Fitting an antibody to a helical face of the protein activator of EIF2AK2

A helical surface that mixes greasy side chains with lysines poses an awkward chemical problem: a binder has to cover the hydrocarbon without stranding the charges or the exposed backbone nearby. The target here, protein activator of interferon induced protein kinase EIF2AK2, offered such a surface, and the binder was an antibody Fv.

Target sequence: MQSTPFSGFCSLGKMITAKPGKTPIQVLHEYGMKTKNIPVYECERSDVQIHVPTFTFRVTVGDITCTGEGTSKKLAKHRAAEAAIHILKANASI

Starting design: VH: QVQLVQSGAEVRKPGASVKVSCKASGDPISVFGVSWVRQAPGQGLEWMGGIFAFFGEINYAQAFQGRVTITANESTSTAYMELSSLRSEDTAIYYCARVNQPTVSFAYWGAGTLVTVSS VL: DIQMTQSPSTLSASIGDRVTITCRASEGFDYYFAWYQQKPGKAPKLLIYKASNLASGAPSRFSGSGSGTDFTLTISSLQPDDFATYYCQQKYGKKVTFGGGTKLEIK

The two are predicted to dock like this:
Amino acid sequence: MQSTPFSGFCSLGKMITAKPGKTPIQVLHEYGMKTKNIPVYECERSDVQIHVPTFTFRVTVGDITCTGEGTSKKLAKHRAAEAAIHILKANASI
Amino acid sequence: QVQLVQSGAEVRKPGASVKVSCKASGDPISVFGVSWVRQAPGQGLEWMGGIFAFFGEINYAQAFQGRVTITANESTSTAYMELSSLRSEDTAIYYCARVNQPTVSFAYWGAGTLVTVSS
Amino acid sequence: DIQMTQSPSTLSASIGDRVTITCRASEGFDYYFAWYQQKPGKAPKLLIYKASNLASGAPSRFSGSGSGTDFTLTISSLQPDDFATYYCQQKYGKKVTFGGGTKLEIK
Repeated sequence: MQSTPFSGFCSLGKMITAKPGKTPIQVLHEYGMKTKNIPVYECERSDVQIHVPTFTFRVTVGDITCTGEGTSKKLAKHRAAEAAIHILKANASI
Repeated sequence: QVQLVQSGAEVRKPGASVKVSCKASGDPISVFGVSWVRQAPGQGLEWMGGIFAFFGEINYAQAFQGRVTITANESTSTAYMELSSLRSEDTAIYYCARVNQPTVSFAYWGAGTLVTVSS
Repeated sequence: DIQMTQSPSTLSASIGDRVTITCRASEGFDYYFAWYQQKPGKAPKLLIYKASNLASGAPSRFSGSGSGTDFTLTISSLQPDDFATYYCQQKYGKKVTFGGGTKLEIK
């Protein structure tokens, strides 16, 4: 069991806040509504080992697919959303 | 299909400013990146900067930092590029282009706006 | 920052020739590498993205290759419509850089 890095730039691991006062999941949802590409989240795997459970979520928004890992499903979804926002902003920031 | 319609040709004197518009049809201007690229007569393409209004991101090429201002108006679906302190070397065709994410390639271009700077 | 060296600056060729244009980047990533065609008085047209992916509407005689610092655009059999200027493009960080261009002329 392990997290599988998604191809491309989606699993950069960097925490990114796209808008003040909103979570990455909220920001990505608003973007999806404006573009009619509502984000779809799927749990790719869960690794419930004795000491530290690991969850991997995939988010798809339009042509972009990213993953996130975390010790909870909520954290994994949050990180997947952060990765997607980072990719959407690629030409505007690092 | 996406179209980018640019404002008409401009003539300016050195020291003046010019503001070029780029109106998007189809998707709202705020939900994609817009880049500005110029081309002086007989010369290559030169990236000036860009904006991604939904995320509030604006970046300028170093050569234009301090002289260029890029903005967008979501209600009119229009991006703007303003270049100040014009010189004769700024005579060029100015293009806007839609940035394809995530590859940062430009599949959709405006037809260009000729800006002529002469005394 | 990024240096983009495109060669040759001018290339003369005949209809039916195999043509190769090169671009050397000091740094970059294949994912952000693209090729454009431009005819006089017209906006550039995207031909290749991600170094080797053919853009929608681009003829199949165009192909891109390369990785790291050295990239090529190939036209397998030159057609009359292919006489134009070609530009490579790279994005690194927040910046976009174009190559100096290659003017492809009829021999």

Residues are numbered sequentially along each chain, without an antibody numbering scheme. All structures and outcomes here came from computational prediction, and none was measured.

At the start, heavy-chain Phe52, Phe54 and Phe55 of CDR-H2 gathered around the target's Tyr31, with Phe52 and Phe55 also reaching Leu88. Heavy-chain Glu57 and Glu74 paired with target Lys89 and Lys34, while CDR-H3 and CDR-L3 met the end of the last helix. Each mutant was made from the working design, the best so far, and compared with it.

Engineered into the starting design, heavy-chain F52Y and N59I loosened predicted binding. Phe52 had rested against the target's Tyr31 and Leu88, and Asn59 had hydrogen-bonded to the backbone of its Ala92. Isoleucine cannot make that bond, and a new hydroxyl may be awkward to bury, but the mutant could not be placed reliably enough to tell which mattered.

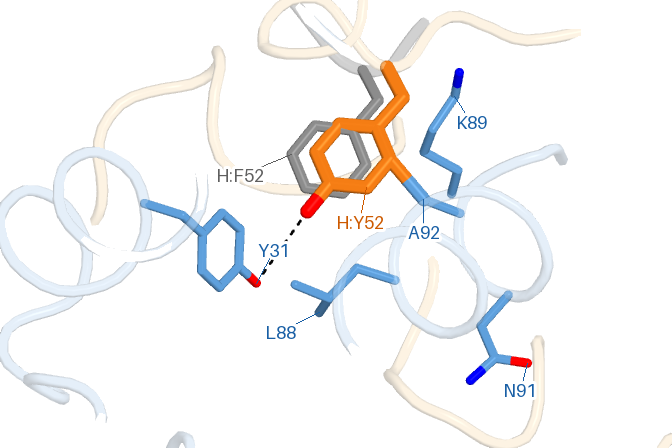
Heavy-chain F52Y near target Tyr31, Leu88 and Ala92, with the old side chain gray, the new one orange and the target's residues blue. In every panel, a dashed line is a polar contact in that particular model; the text follows the consensus of the predictions, so the two can differ.

Introducing light-chain F29D, D30E and K94Q left predicted affinity about the same. Positions 29 and 30 in CDR-L1 had no lasting hold on the target before or after. Lys94 had leaned on the target's Ser93, whereas glutamine only grazed Ala90, Ser93 and Ile94. These positions seemed peripheral, and the mutations were not kept.

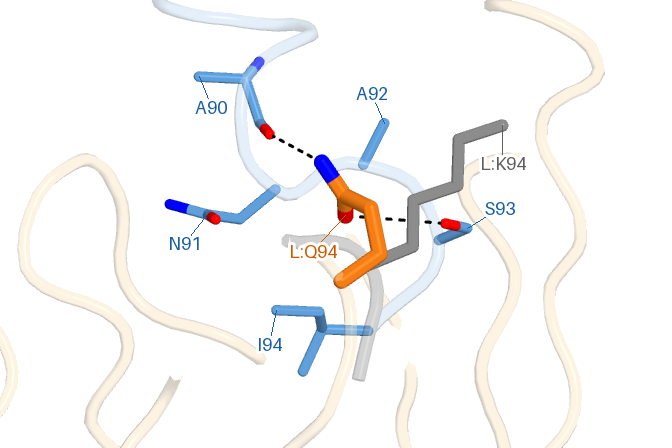
Light-chain K94Q beside target Ala90, Ser93 and Ile94.

Heavy-chain F55I with light-chain K91N made a far worse binder in the prediction. Phe55 had bridged the target's Ala18, Tyr31, Ile85, Leu88 and Lys89, and Lys91 had reached the backbone of its Ala90. Both replacements were shorter and plausibly could not span those distances, though with no trustworthy model of the complex neither could be singled out.

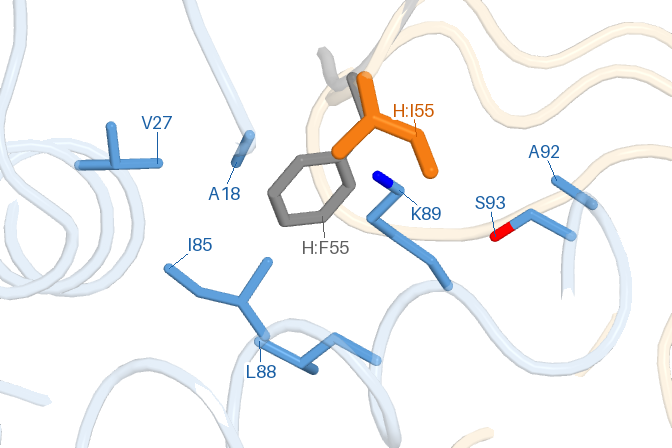
Heavy-chain F55I, laid onto the earlier design's pose, with target Ala18, Ile85, Leu88 and Lys89.

With heavy-chain G50F and light-chain K91R and G93K, computed binding improved over the working design. Arg91 kept the hydrogen bond to the target's Ala90 backbone and now also lay against that residue. Lys93 only brushed target Ile94, and Phe50 had no stable contact. The antibody shifted, bringing light-chain Phe29 and Tyr31 onto target Ile94 and Phe6, respectively, while heavy-chain Glu57 lost its salt bridge. The credit could not be divided, and all three mutations were carried forward.

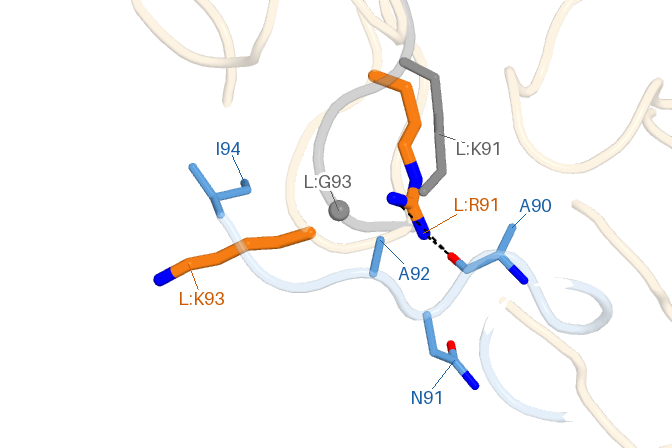
Light-chain K91R and G93K with target Ala90, Asn91, Ala92 and Ile94.

For heavy-chain F54Q with light-chain D30Y and R91N, the predicted verdict was strongly unfavorable. Phe54 had lain among the target's Lys19, Val27, Glu30, Tyr31 and Lys34, where a ring can cover both the tyrosine and the hydrocarbon stems of charged residues. Arg91 had held target Ala90, while Asp30 had no steady partner. No convincing pose emerged, so the loss of the ring and the shortening of residue 91 both remained suspects.

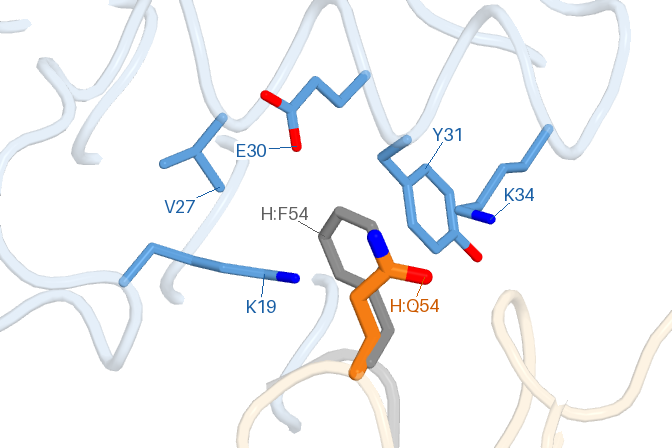
Heavy-chain F54Q, laid onto the earlier design's pose, among target Lys19, Val27, Glu30, Tyr31 and Lys34.

Binding was next computed for heavy-chain G33A and P102R, which together helped. The new methyl of Ala33, in CDR-H1, met the target's Ala92. In CDR-H3, Pro102 had touched target Ile87, and arginine reached instead to Asp63, a natural partner for its positive charge. The pose moved again, settling heavy-chain Phe50 onto target Ala92 and Ser93 and heavy-chain Phe52 onto Leu88, while the two recent CDR-L1 contacts disappeared. Both mutations entered the working design.

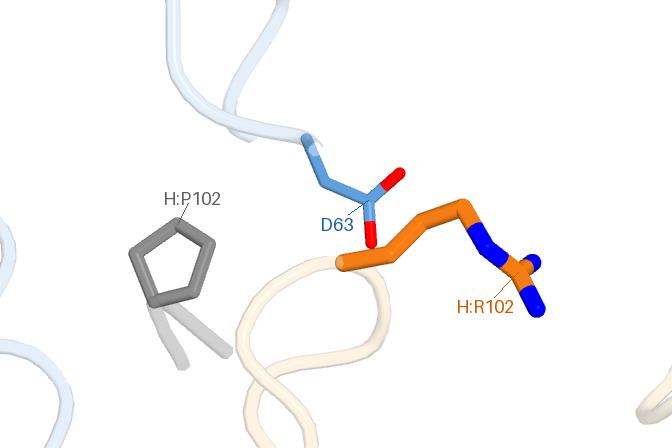
Heavy-chain P102R beside target Asp63, with the old binder laid onto the new pose.

Placed in the working design, heavy-chain F106L tightened predicted binding. Both phenylalanine and leucine at this CDR-H3 position touched Ile94, the target's last residue. With leucine, however, heavy-chain framework Trp47 also packed against Ile94 and hydrogen-bonded to its backbone, and heavy-chain Val99 met target Ala92. The smaller side chain probably let the target's tail seat more deeply, outweighing the hydrogen bonds that heavy-chain Gln101 gave up. Leu106 was kept.

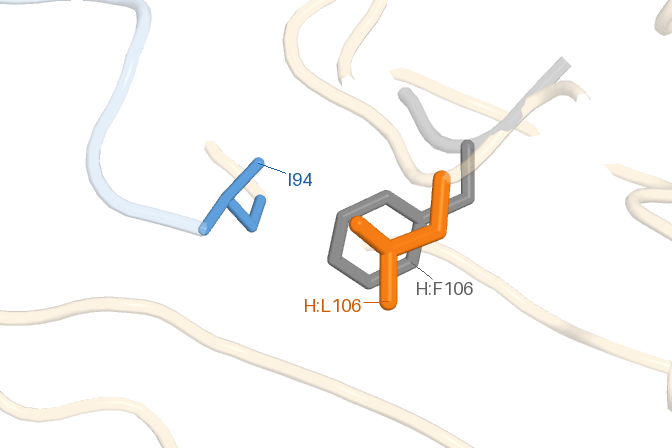
Heavy-chain F106L against target Ile94.

Introducing heavy-chain Q101L left the expected affinity essentially unchanged. Leucine, like glutamine, lay against the target's Asn91, and it added a contact with Ala92. The hydrogen bond to Asn91 survived because it came from the antibody's backbone, which may explain why the amide was dispensable. Gln101 stayed.

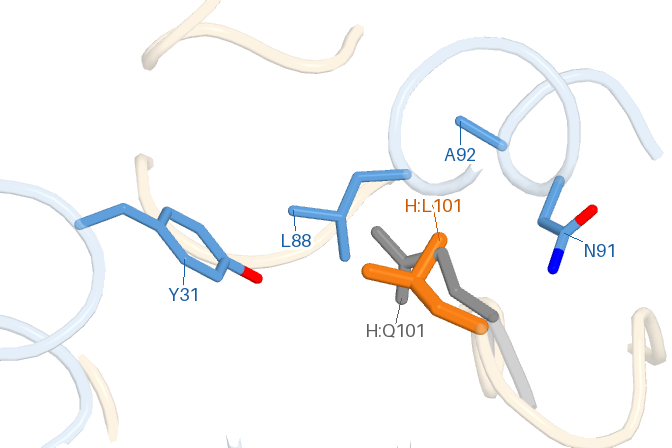
Heavy-chain Q101L near target Leu88, Asn91 and Ala92.

Heavy-chain F54G with L106I gave a far worse predicted binder. Ile106 still touched the target's Ile94, but Gly54 retained none of the packing against Lys19, Glu30, Tyr31 and Lys34, nor the backbone hydrogen bond to Lys19. Heavy-chain Phe52 also slipped off target Leu88. The missing ring was the likelier cause, although the two mutations were not separated.

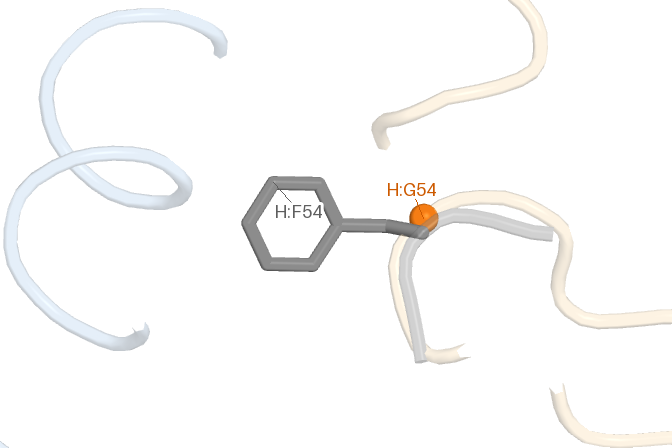
Heavy-chain F54G, with the old binder laid onto the new pose and no target residue close enough to be drawn.

With heavy-chain F50H, F54W and E57W, modelled binding held about steady. His50 kept the contacts with target Ala92 and Ser93 and added a hydrogen bond to the Ala92 backbone, while Trp54 reproduced the contacts of Phe54. Trp57 traded the salt bridge with target Lys89 for packing on Ile85, Leu88 and Lys89, but heavy-chain Phe55 lost Ile85 and Lys89, and Phe52 lost Leu88. The new ring seemed mostly to take over surface already covered, and the set was not adopted.

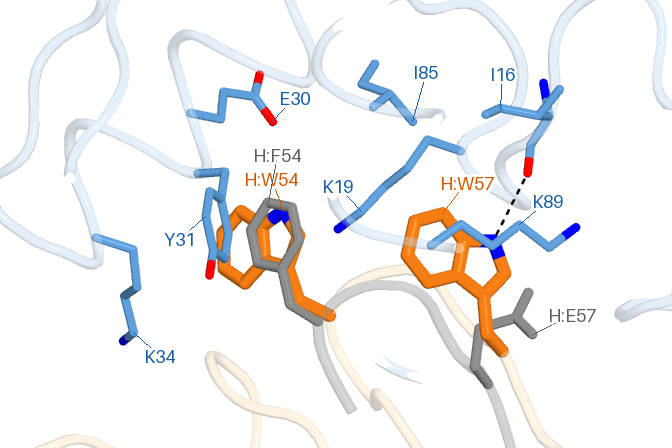
Heavy-chain F54W and E57W with target Lys19, Glu30, Tyr31, Lys34, Ile85 and Lys89.

For heavy-chain F50G, a return to the starting residue, the computed verdict was unfavorable. Glycine left the target's Ala92 and Ser93 without the ring that had covered them. Heavy-chain Trp47 also let go of target Ile94, and Val99 of Ala92. This single mutation showed that Phe50, which had arrived with no steady contact, now contributed, probably by holding the tail in place for its neighbors.

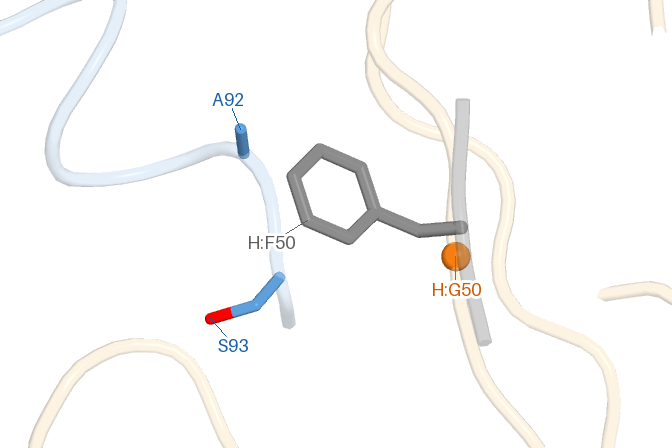
Heavy-chain F50G beside target Ala92 and Ser93.

Binding was modelled for heavy-chain F54M and light-chain R91K, which together hurt it. Methionine kept the target's Glu30 and Tyr31 but lost Lys19 and Lys34, and heavy-chain Val31 and Phe52 lost their contacts with target Tyr31. Lys91 still bonded to the target's Ala90 backbone and touched Ile94, much as arginine had. That pointed toward position 54, where a flexible chain appeared a poor substitute for a flat ring.

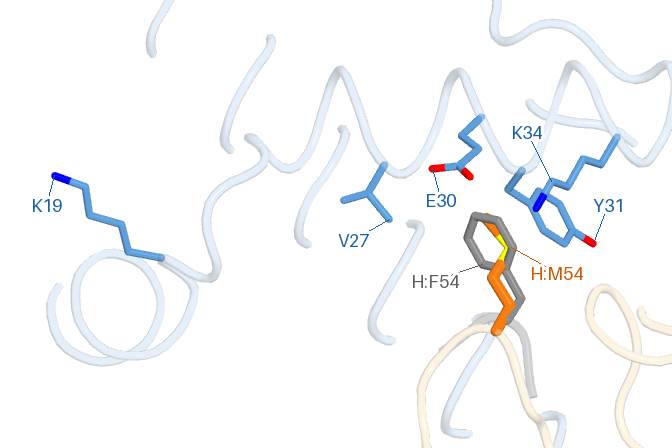
Heavy-chain F54M among target Lys19, Val27, Glu30, Tyr31 and Lys34.

Built into the working design, heavy-chain F32H, F50G and V104L greatly loosened predicted binding. His32 only skimmed the target's Tyr31, where Phe32 had made no regular contact. Gly50 again abandoned target Ala92 and Ser93. Val104 in CDR-H3 had packed against target Asn91 and Ile94, whereas leucine scarcely reached Ile94. The drop exceeded that of F50G alone, suggesting that at least one of the other mutations added to it.

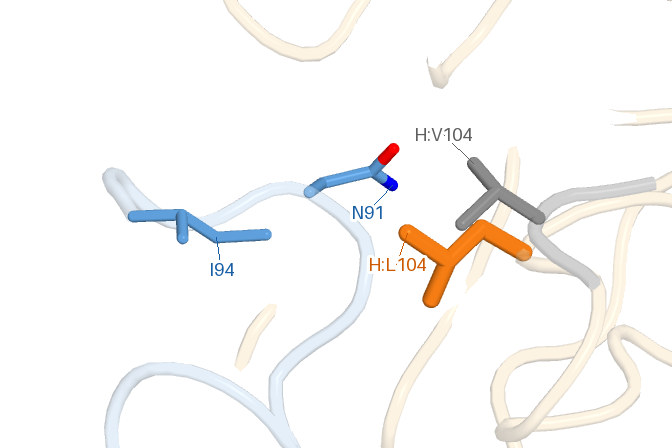
Heavy-chain V104L, in the triple mutant, with target Asn91 and Ile94.

Introducing heavy-chain V104L alone decreased the predicted affinity. Leucine kept the target's Asn91 but lost Ile94. Heavy-chain Trp47 lost Ile94 too, and the backbone of heavy-chain Gln101 no longer bonded to target Asn91. Although just as greasy, the longer side chain apparently nudged the tail out of a seat that compact valine fitted.

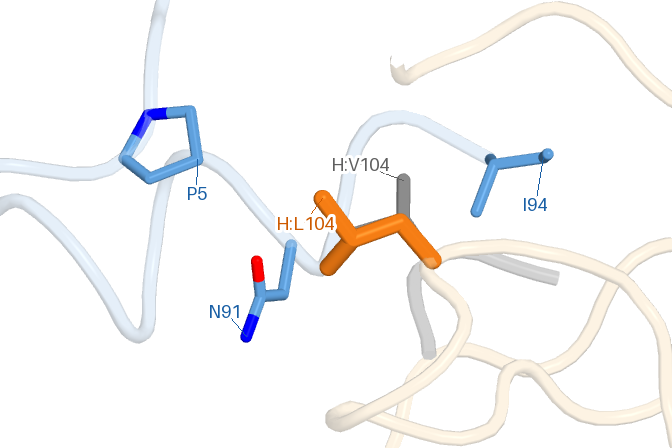
Heavy-chain V104L with target Pro5, Asn91 and Ile94.

Heavy-chain L106W made a worse binder by prediction. Tryptophan still touched the target's Ile94, but heavy-chain Trp47 lost both its packing and its hydrogen bond there, and Phe50 came off target Ala92. New contacts from light-chain Tyr32 to target Asn91 did not compensate. As with the original phenylalanine, a ring at 106 seemed to take up room the tail needed.

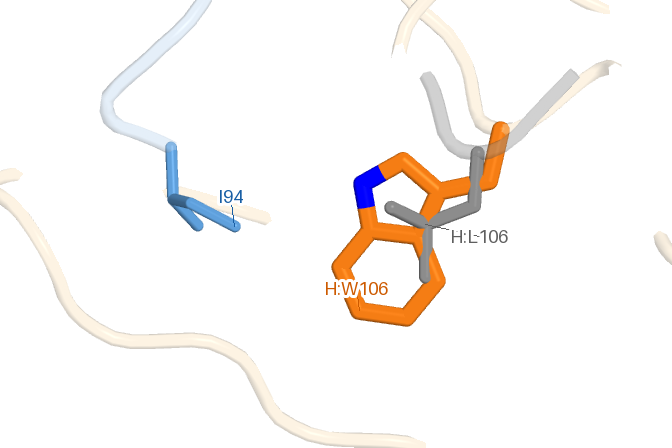
Heavy-chain L106W against target Ile94.

With heavy-chain V31T and light-chain K94N, computed binding stayed about level. Threonine, close to valine in shape, preserved the packing on target Lys34 and Thr35 and the backbone hydrogen bond to target Tyr31. Asn94, like the lysine before it, hardly met the target's Ser93. Neither mutation was kept.

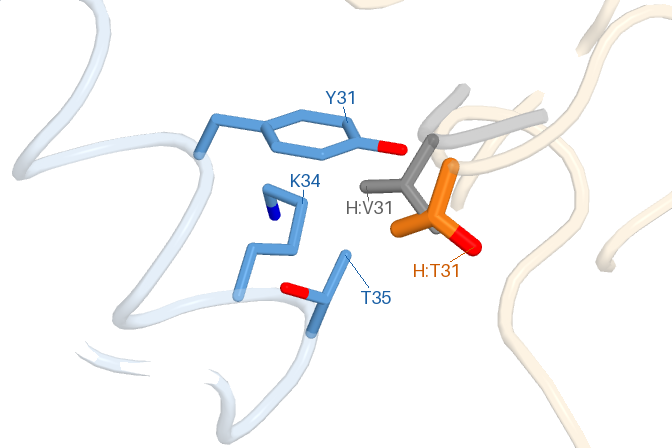
Heavy-chain V31T beside target Tyr31, Lys34 and Thr35.

The best design overall was therefore the one completed by F106L, carrying heavy-chain G33A, G50F, P102R and F106L and light-chain K91R and G93K. Its predicted binding was far better than that of the start, although the modelled interface was only moderately confident.

Final design: VH: QVQLVQSGAEVRKPGASVKVSCKASGDPISVFAVSWVRQAPGQGLEWMGFIFAFFGEINYAQAFQGRVTITANESTSTAYMELSSLRSEDTAIYYCARVNQRTVSLAYWGAGTLVTVSS VL: DIQMTQSPSTLSASIGDRVTITCRASEGFDYYFAWYQQKPGKAPKLLIYKASNLASGAPSRFSGSGSGTDFTLTISSLQPDDFATYYCQQRYKKKVTFGGGTKLEIK

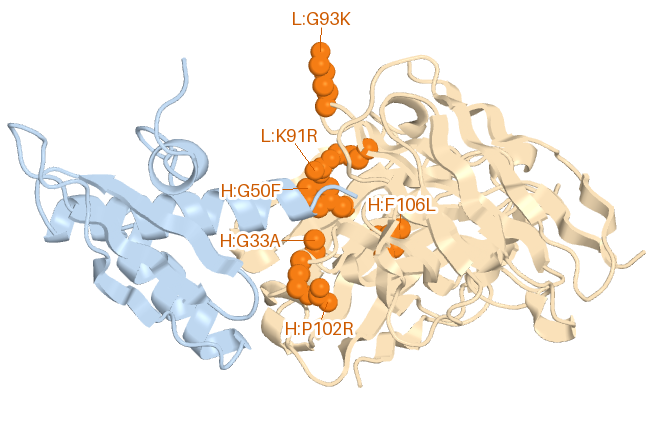
The final complex, with the target pale blue, the binder pale orange and the side chains that differ from the start as orange spheres.

The predictions favored a binder that held two neighboring patches. Around the target's Tyr31 and Leu88, they favored rings at heavy-chain 52, 54 and 55. The evidence was fullest at 54, where a mutant with tryptophan held level and those with glutamine, glycine or methionine all lost ground, though always alongside other mutations. At the target's tail, from Ala90 to Ile94, they favored a ring at heavy-chain 50, compact valine at 104 and leucine at 106, leaving room for Trp47 to reach Ile94. A long basic residue at light-chain 91 supplied hydrogen bonds to the target's backbone.

At the rim, the final model paired heavy-chain Arg102, Glu57 and Glu74 with target Asp63, Lys89 and Lys34, respectively, although no salt bridge was tested alone. Heavy-chain 31 and 101 and light-chain 94 tolerated the replacements tried. What the predictions argued against was stripping rings from CDR-H2, shortening light-chain 91 to asparagine, and crowding the target's Ile94 with extra bulk at heavy-chain 104 or 106.